# Nanobody variants against the UPF0102 protein HYW15_00700

The target is the UPF0102 protein HYW15_00700 from the Parcubacteria group.

Target sequence: MKTQKQVVGNIGEDLASMFLMKHGFKVIERNYRKKWGEIDIVAEKEGVLHFVEVKAISNPNFRPEDAMRAWKKQRLSRAIRTYLLDHKIPDETDFRIDIAAVFLDFLHKKARIRMLENVNL

Starting nanobody, numbered sequentially along the chain: QLQLVESGGGLVQAGGSMRLSCAASGSIGFRKMGWHRQAPGKQRELVAAIWIADTEYDDSVKGRFTISRDNTKNTVYLQMNSLKVEDTAVYYCARLSFYSSSDAAYWGQGTQVTVSS

Structure prediction before any mutation:
């Protein structure tokens, strides 16, 4: 059985994927998982890879800038490295790390997405 | 064209500390950055590399040197503690291949570090 948090996270990821596609991204892969790390969405726009972390938020006071903690940054870094090696991505390839904050309002059946593009780790 | 400018080198007594800085003329983004050094009569060798949150060190400097970066300043640092005479070299900042820290796309001019006994 899926928990409330799992349902919210799945909805958030689906909405983020739809938002990305609507804004000209091609979604390459979702839920790229390794034992040492994971990437929620791998996407591409105008020849640039984007590694997207999705945060589904039902609390309107949550700041999406706080989505990354130091240990999660390391896990994301390792997953990205593995992705680049697995897909033989050329060394000079540019890429971005983005956060898609999905604010869910279940009462009004509304969602708002805020993208934090090209975040620093 | 990315330019890398090192600073902070000079003369230091054995056992001392020194911090090197490397300012980039443009965004270093999520590129692998690092430091190599070249002692007189020797080949250039990797000292330390940093990629996103991952760091890599030559065994001869582990525990004594720390690489870090500040992407808001497009700057990479090398903190060198417990310096030894054998650390004497020209230190080069580099943008490295993410597949190999021995390969660099861009090198800085170098900064001399001299450790006296």
């Amino acid at each position: 059985m899926k928990t409330q948090k799992q349902v919210v996270g799945n909805i958030g990821e689906d909405l983020a994927s739809m938002f990305l596609m609507k804004h000209g991204f091609k979604v390459i892969e979702r839920n790229y998982r390794k034992k040492w790390g994971e990437i929620d969405i791998v996407a591409e726009k105008e020849g640039v890879l984007h590694f997207v972390e999705v945060k589904a938020i039902s609390n309107p006071n949550f700041r999406p800038e706080d989505a990354m903690r130091a240990w999660k940054k390391q896990r994301l870094s390792r997953a990205i490295r593995t992705y680049l090696l697995d897909h033989k991505i050329p060394d000079e390839t540019d890429f971005r790390i983005d956060i898609a904050a999905v604010f869910l309002d279940f009462l009004h059946k509304k969602a708002r997405i805020r993208m934090l593009e090209n975040v620093n780790l | 064209q990315l330019q890398l400018v090192e600073s902070g080198g000079g003369l230091v007594q054995a056992g001392g500390s020194m911090r090197l800085s490397c300012a980039a003329s443009g965004s270093i983004g999520f590129r692998k950055m690092g430091w190599h050094r070249q002692a007189p009569g020797k080949q250039r060798e990797l000292v330390a590399a940093i990629w996103i949150a991952d760091t890599e060190y030559d065994d001869s400097v582990k525990g004594r040197f720390t690489i870090s970066r500040d992407n808001t300043k497009n700057t990479v640092y090398l903190q060198m503690n417990s310096l030894k005479v054998e650390d004497t070299a020209v230190y080069y900042c580099a943008r490295l291949s993410f597949y190999s820290s021995s390969d660099a796309a861009y090198w800085g001019q170098g900064t001399q570090v001299t450790v006296s006994s």

All structures and outcomes described here are computed predictions, and none comes from an experiment.

## Design 1: S97Y

The edit replaces Ser97 in the binder's CDR3, which hydrogen-bonds to target Asp91, with tyrosine. The design ranks better and becomes the parent sequence. Tyr97 only grazes Asp91, but binder Arg95 gains a salt bridge to it, and the backbones of binder Ala53 and Asp54 bond to target Ser77. The benefit may therefore be indirect, arising from small adjustments across the interface.

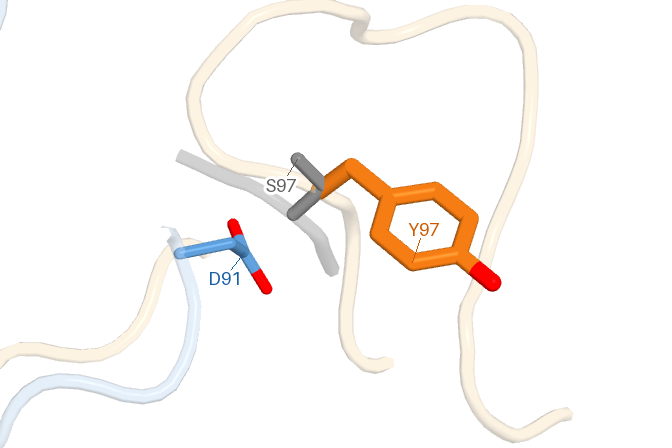
S97Y beside target Asp91, with the old side chain in gray, the new one in orange and the target in blue. Only one of the repeated predictions is pictured each time, with dashes for its possible hydrogen bonds; the description keeps to bonds found in a majority of the models.

## Design 2: F30N

Phe30 in CDR1 rests against the target's strand residues Phe95 and Ile97. With asparagine in its place, predicted affinity is about the same, and the parent sequence stays. Asn30 still touches Phe95 and hydrogen-bonds to its backbone, which may compensate for the lost ring.

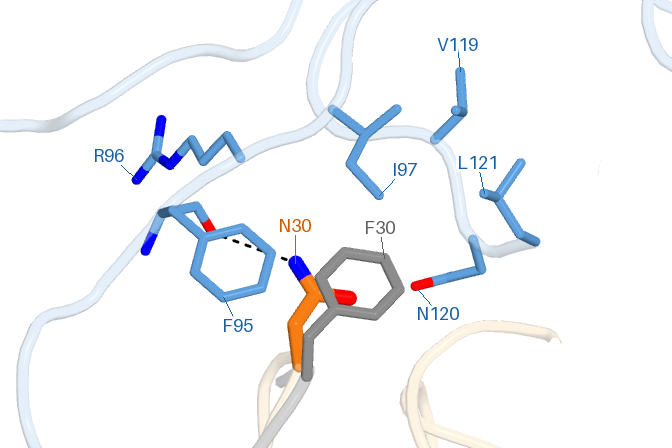
F30N near target Phe95, Arg96 and Ile97.

## Design 3: W51L

Leucine replaces Trp51 in CDR2, which lies against Arg81 and Leu85 on a target helix. The ranking is essentially unchanged, and the edit is not kept. Leu51 retains the Arg81 contact. Binder Asp54 loses its bonds to target Ser77, while binder Phe98 gains contact with target Leu84, so the changes may cancel.

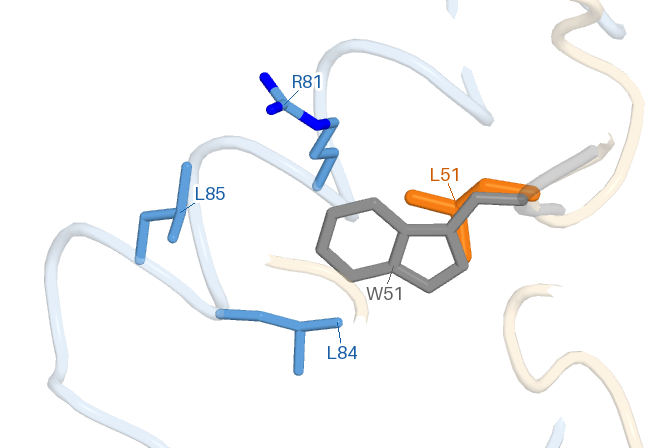
W51L beside target Arg81, Leu84 and Leu85.

## Design 4: F30N/W51L/Y97S/F98I

The two preceding edits are combined with a return to Ser97 and an isoleucine at position 98 in CDR3. In the parent sequence, Phe30 touches target Phe95 and Ile97, and Trp51 touches Arg81 and Leu85. Tyr97 grazes target Asp91, which Phe98 both contacts and bonds through its backbone.

The result is a predicted gain, and all four edits are carried forward. Asn30 bonds to the backbone of target Phe95, Leu51 meets Arg81, and Ser97 recovers its bond to Asp91. Ile98 keeps the backbone bond and settles against target Leu84 and Leu85. An aliphatic side chain plausibly suits these leucines, but no single edit can be credited.

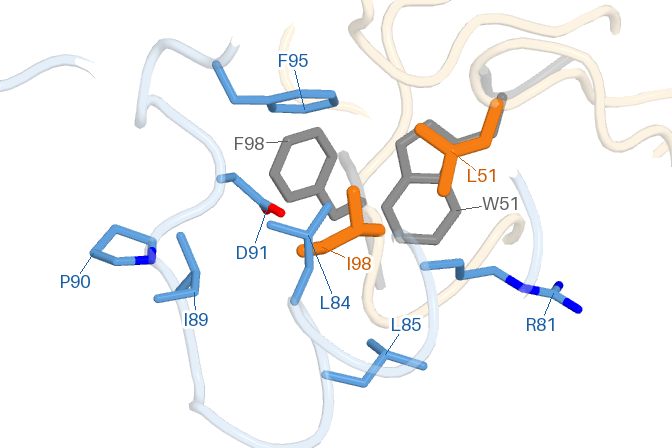
F98I and W51L among target residues including Arg81, Leu84, Leu85 and Asp91.

## Design 5: A53L

Ala53 in CDR2, whose backbone hydrogen-bonds to target Ser77, becomes leucine. Predicted affinity is higher, making this the new parent sequence. Leu53 preserves the bond and fits against target Lys73, Gln74, Ser77 and Leu121. Filling this space with a medium-sized nonpolar group appears to outweigh the loss of binder Asp54's salt bridges to target Arg78 and Arg81.

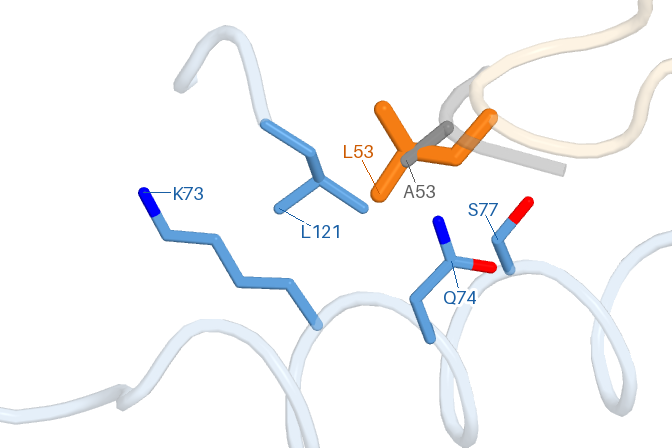
A53L with target Lys73, Gln74, Ser77 and Leu121.

## Design 6: L53E

Glutamate now replaces Leu53, which contacts target Lys73, Gln74, Ser77 and Leu121. The design ranks far worse, and leucine stays. Glu53 keeps only the backbone bond to Ser77 and the contact with Leu121, although binder Asp54 regains a salt bridge to target Arg81. Glu53 forms no salt bridge with Lys73, so it probably sacrifices packing while placing an unpaired charge in the interface.

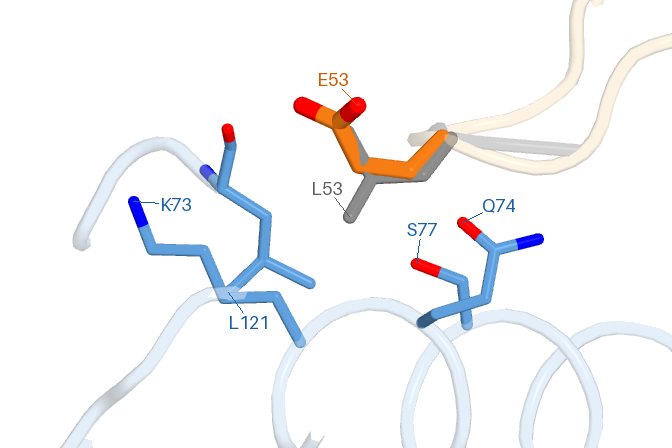
L53E with target Lys73, Gln74, Ser77 and Leu121.

## Design 7: I52R

Ile52 in CDR2 sits among target Ser77, Ile80, Phe95 and Leu121. Changing it to arginine brings a large predicted loss, and the edit is dropped. The variant cannot be placed reliably on the target, so its contacts are unknown. A long, charged side chain is likely incompatible with this mostly hydrophobic pocket.

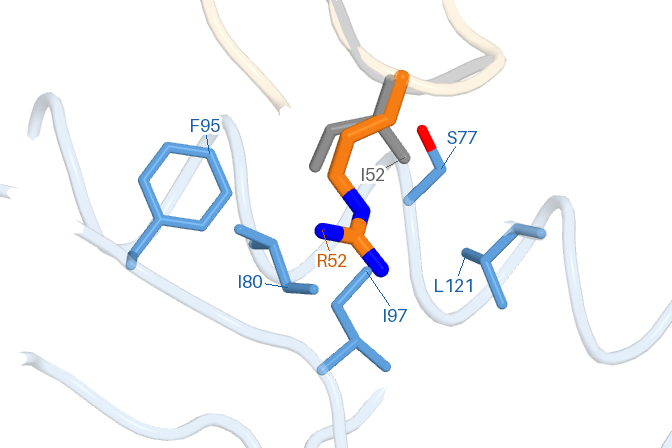
I52R laid onto the parent sequence's pose, with target Ser77, Ile80, Phe95, Ile97 and Leu121.

## Design 8: G29L

Leucine replaces Gly29, a CDR1 residue with no consistent target contact. This design ranks better and takes over as the parent sequence. Leu29 and the binder's framework residue Asn71 both come to rest against target Asn120, while binder Arg31 loses its contacts with target Glu92. The added contacts may contribute, but removing a flexible glycine could also help by steadying CDR1.

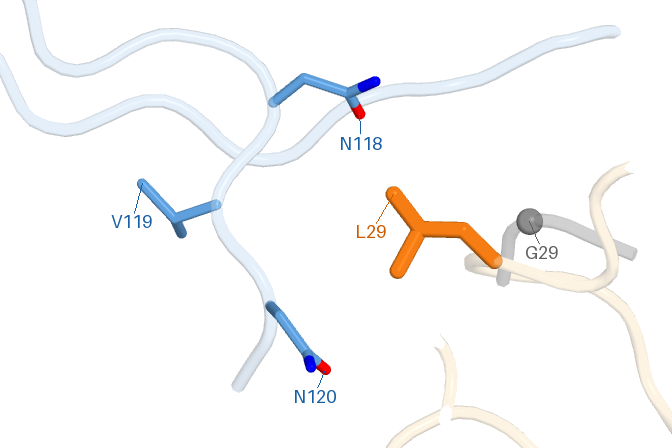
G29L beside target Asn118, Val119 and Asn120.

## Design 9: I52L

Binder Ile52, now touching target Ser77, Ile80, Phe95, Ile97 and Leu121, is exchanged for its isomer leucine. Predicted affinity hardly moves, and isoleucine is retained. Leu52 makes the same contacts except the one with Ile97, suggesting that the pocket accepts either branching pattern in an aliphatic side chain of this size.

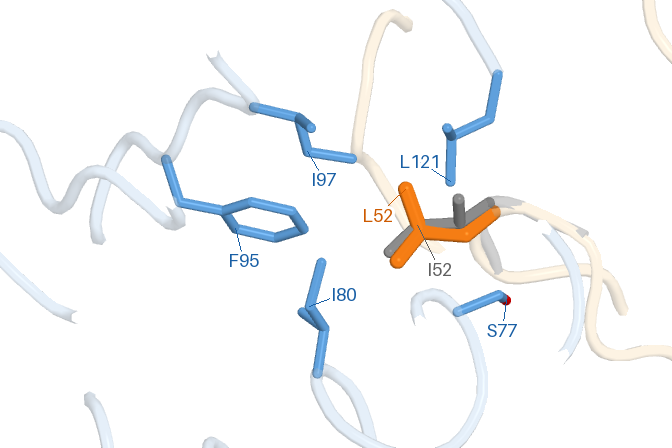
I52L among target Ser77, Ile80, Phe95, Ile97 and Leu121.

## Design 10: E56Q

Glu56 in CDR2 has no lasting contact with the target, and glutamine removes its charge. The design ranks level with the parent sequence, which stays. Gln56 likewise finds no steady partner, so this charge seems to matter little.

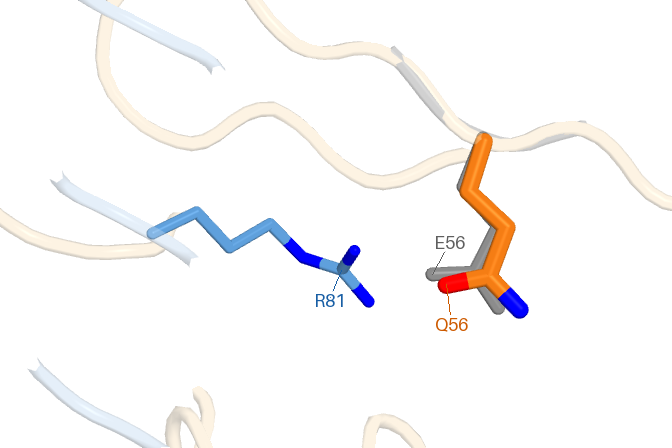
E56Q shown with target Arg81.

## Design 11: I52F/L53G/D54E/S97T

Three adjacent CDR2 residues change, along with Ser97 in CDR3. Ile52 occupies the hydrophobic pocket, and Leu53 spans the target helix and Leu121. Asp54 bonds to target Gln74 and Ser77 beside Arg78 and Arg81, while Ser97 bonds to target Asp91.

Predicted affinity is much lower, and none of the edits is kept. Phe52 stays in the pocket but loses target Ile80, and Gly53 only brushes Leu121. Glu54 bonds to Ser77 and pairs with Arg78, while Thr97 touches Asp91 without a hydrogen bond. Lost CDR2 packing is a plausible cause, though the edits' effects cannot be separated.

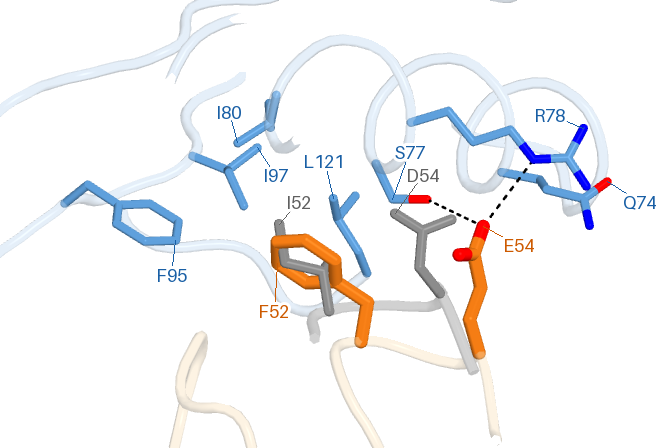
I52F and D54E with target residues including Ser77, Arg78, Ile80 and Phe95.

## Design 12: L29S/L53W/R95Y/I98F

These edits span all three CDRs. Beforehand, Leu29 touches target Asn120, Leu53 lies between the helix and Leu121, Arg95 grazes Asp91 and Glu92, and Ile98 contacts Leu84 while bonding to Asp91.

The combination ranks far worse and is discarded. Ser29 bonds to target Asn120 through its backbone, Tyr95 has no stable partner, and Phe98 touches Leu84, Pro90 and Asp91. Trp53 reaches target Ile97, Val119 and Asn120, while its neighbors Ile52 and Asp54 lose the Leu121 contact and the Ser77 bond, respectively. Crowding in CDR2 is one possible explanation, but no edit is isolated.

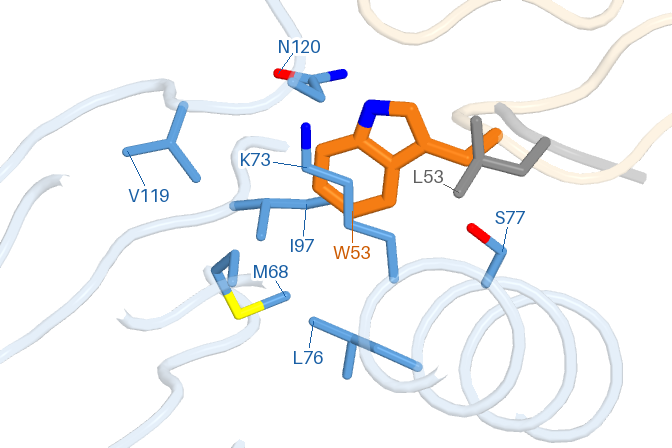
L53W with target residues including Lys73, Ser77, Ile97, Val119 and Asn120.

## Design 13: L29P/N30R/D54H/Y99V

Of the binder residues edited here, Leu29 touches target Asn120, Asn30 bonds to the Phe95 backbone, and Asp54 bonds to Gln74 and Ser77. Tyr99 in CDR3 hydrogen-bonds to the backbones of target Leu84, Lys88 and Ile89, and also lies against Leu85 and Asp91.

A large predicted loss follows, so the parent sequence stands. The binder shifts: Pro29 loses steady contact, Arg30 lies along target Glu92 to Asp94, His54 meets Pro90, and Val99 skims a different patch around Tyr83. Removing several hydrogen-bonding anchors together probably leaves too little to hold the original orientation.

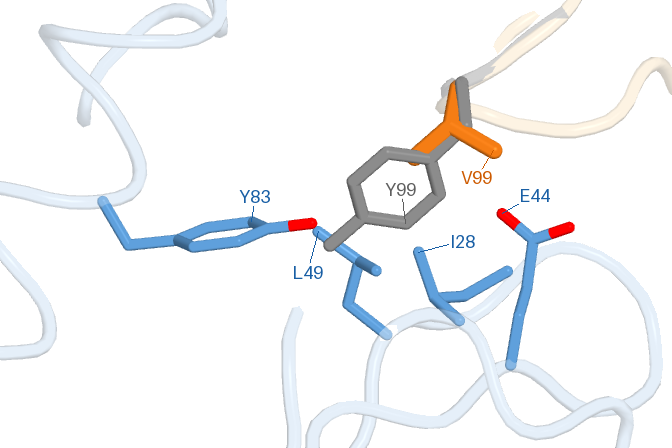
Y99V with the old binder laid onto the new pose, near target Ile28, Glu44, Leu49 and Tyr83.

## Design 14: L29V/N30F/R95D/Y99W

In CDR1, the edits replace Leu29 and Asn30, which contact target Asn120 and Phe95. In CDR3, they replace Arg95, near target Asp91 and Glu92, and Tyr99, bonded to the backbone where the target helix ends.

This design ranks far worse and is set aside. No dependable binding geometry emerges, so contacts cannot explain the result. On chemical grounds, Asp95 might repel the acidic target loop, and tryptophan lacks tyrosine's hydrogen-bonding hydroxyl.

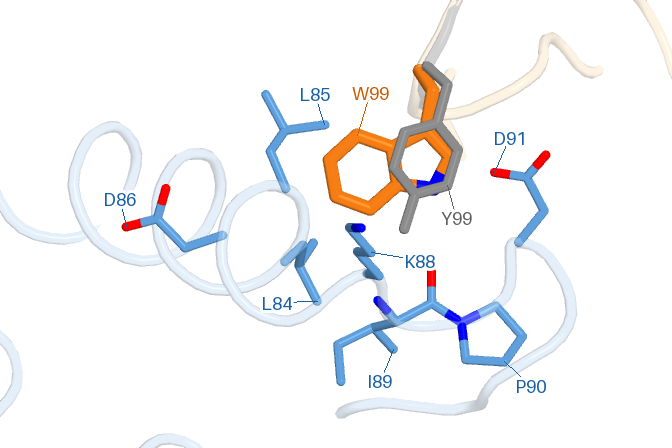
Y99W laid onto the parent sequence's pose, near target Leu84, Leu85, Lys88, Ile89 and Asp91.

## Design 15: D54R

The edit reverses the charge of binder Asp54, which bonds to target Gln74 and Ser77 and lies against Arg78 and Arg81. Predicted affinity is far lower, and aspartate remains. Arg54 loses the hydrogen bonds and sits close to both target arginines, making charge repulsion a likely cause.

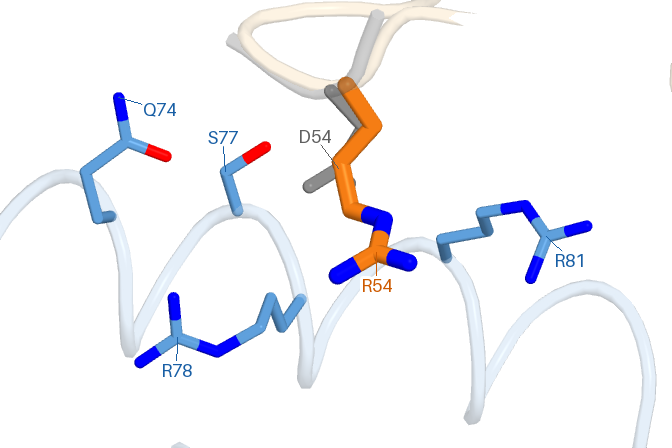
D54R with target Gln74, Ser77, Arg78 and Arg81.

## Design 16: L29H

Histidine replaces binder Leu29, which rests against target Asn120. There is no clear predicted gain or loss, so leucine stays. His29 keeps that contact and hydrogen-bonds to target Asn118 and Asn120, while binder Asn71 loses its packing against Asn120. The new bonds may do little more than replace bonds to water.

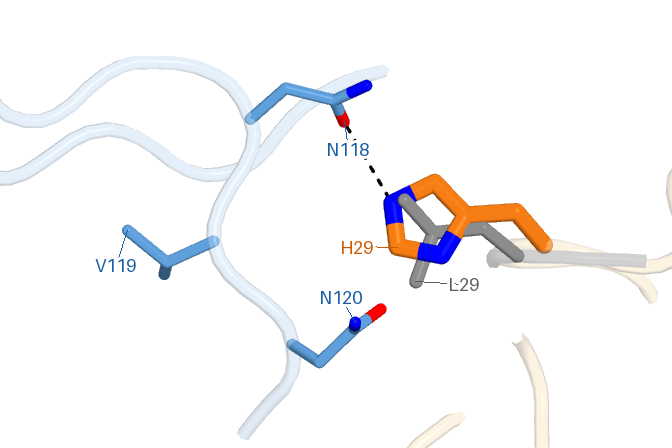
L29H beside target Asn118, Val119 and Asn120.

## Design 17: I52G/L53A/D54E/Y99L

These edits shrink binder Ile52 in the hydrophobic pocket and Leu53 against the target helix. They also lengthen Asp54, bonded to target Gln74 and Ser77, and replace Tyr99, bonded to the backbones of Leu84, Lys88 and Ile89.

The predicted loss is large, and the parent sequence is retained. The binder docks differently, with Gly52 scarcely reaching target Glu92 and neither Ala53 nor Glu54 holding a contact. Leu99 lies against target Ile28, Leu49, His87 and Ile89. Weakening CDR2 and CDR3 contacts together probably undoes the original binding mode.

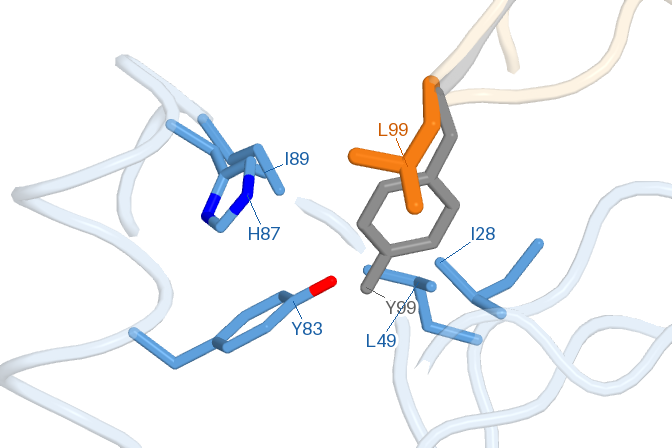
Y99L with the old binder laid onto the new pose, near target Ile28, Leu49, His87 and Ile89.

## Design 18: L29T

Binder Leu29, in contact with target Asn120, becomes threonine. The design ranks about the same and is not carried forward. Thr29 makes only glancing contact with Asn120, and binder Asn71 no longer rests against it. Close packing here thus seems dispensable, consistent with the earlier gain coming partly from replacing glycine.

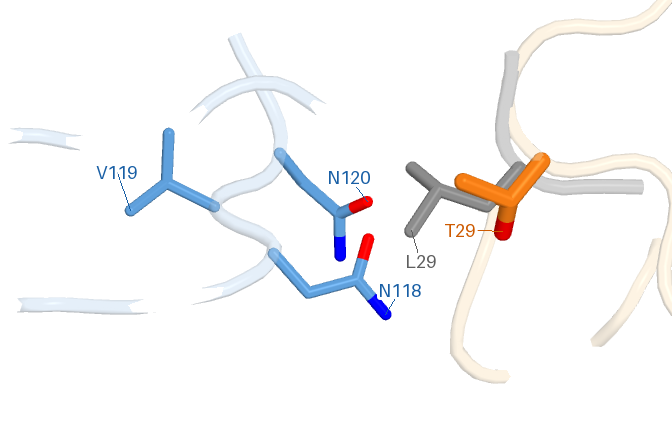
L29T beside target Asn118, Val119 and Asn120.

## G29L/F30N/W51L/A53L/F98I and what the predictions favor

The best design overall is design 8. It ranks far better than the starting nanobody, and its interface is predicted with confidence.

Final sequence: QLQLVESGGGLVQAGGSMRLSCAASGSILNRKMGWHRQAPGKQRELVAAILILDTEYDDSVKGRFTISRDNTKNTVYLQMNSLKVEDTAVYYCARLSIYSSSDAAYWGQGTQVTVSS

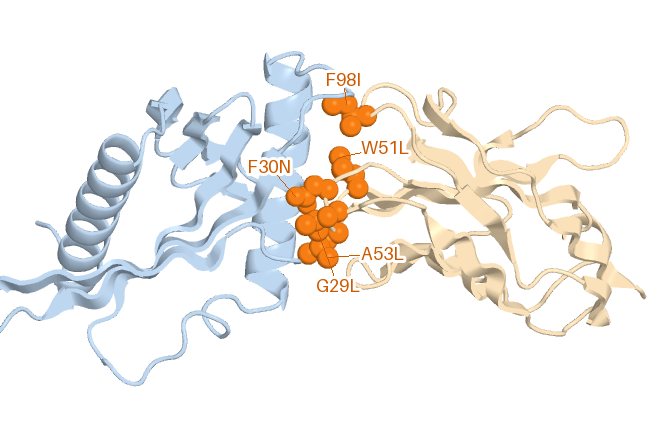
The final complex, with the target in pale blue, the binder in pale orange and side chains that differ from the start as orange spheres.

The predictions favor an interface carried by CDR2 and CDR3. Binder position 52 suits isoleucine or leucine, in the pocket lined by target Ile80, Phe95 and Leu121. Position 53 does best with leucine, and position 54 suits aspartate, which bonds to the target helix beside its arginines. In CDR3, the favored combination is Ser97 bonding to target Asp91, Ile98 against Leu84, and Tyr99 bonding to the backbone at the helix end, although the evidence here comes mostly from combined edits.

The remaining positions tested singly are more tolerant. Position 29 favors leucine over glycine and accepts histidine or threonine about equally. Position 30 takes phenylalanine or asparagine, 51 tryptophan or leucine, and 56 glutamate or glutamine.

The predictions disfavor arginine in the pocket at 52, glutamate at 53, and a positive charge at 54 facing target Arg78 and Arg81. They also disfavor the combinations that greatly shrink or enlarge Leu53, or that replace Tyr99 along with other anchoring residues.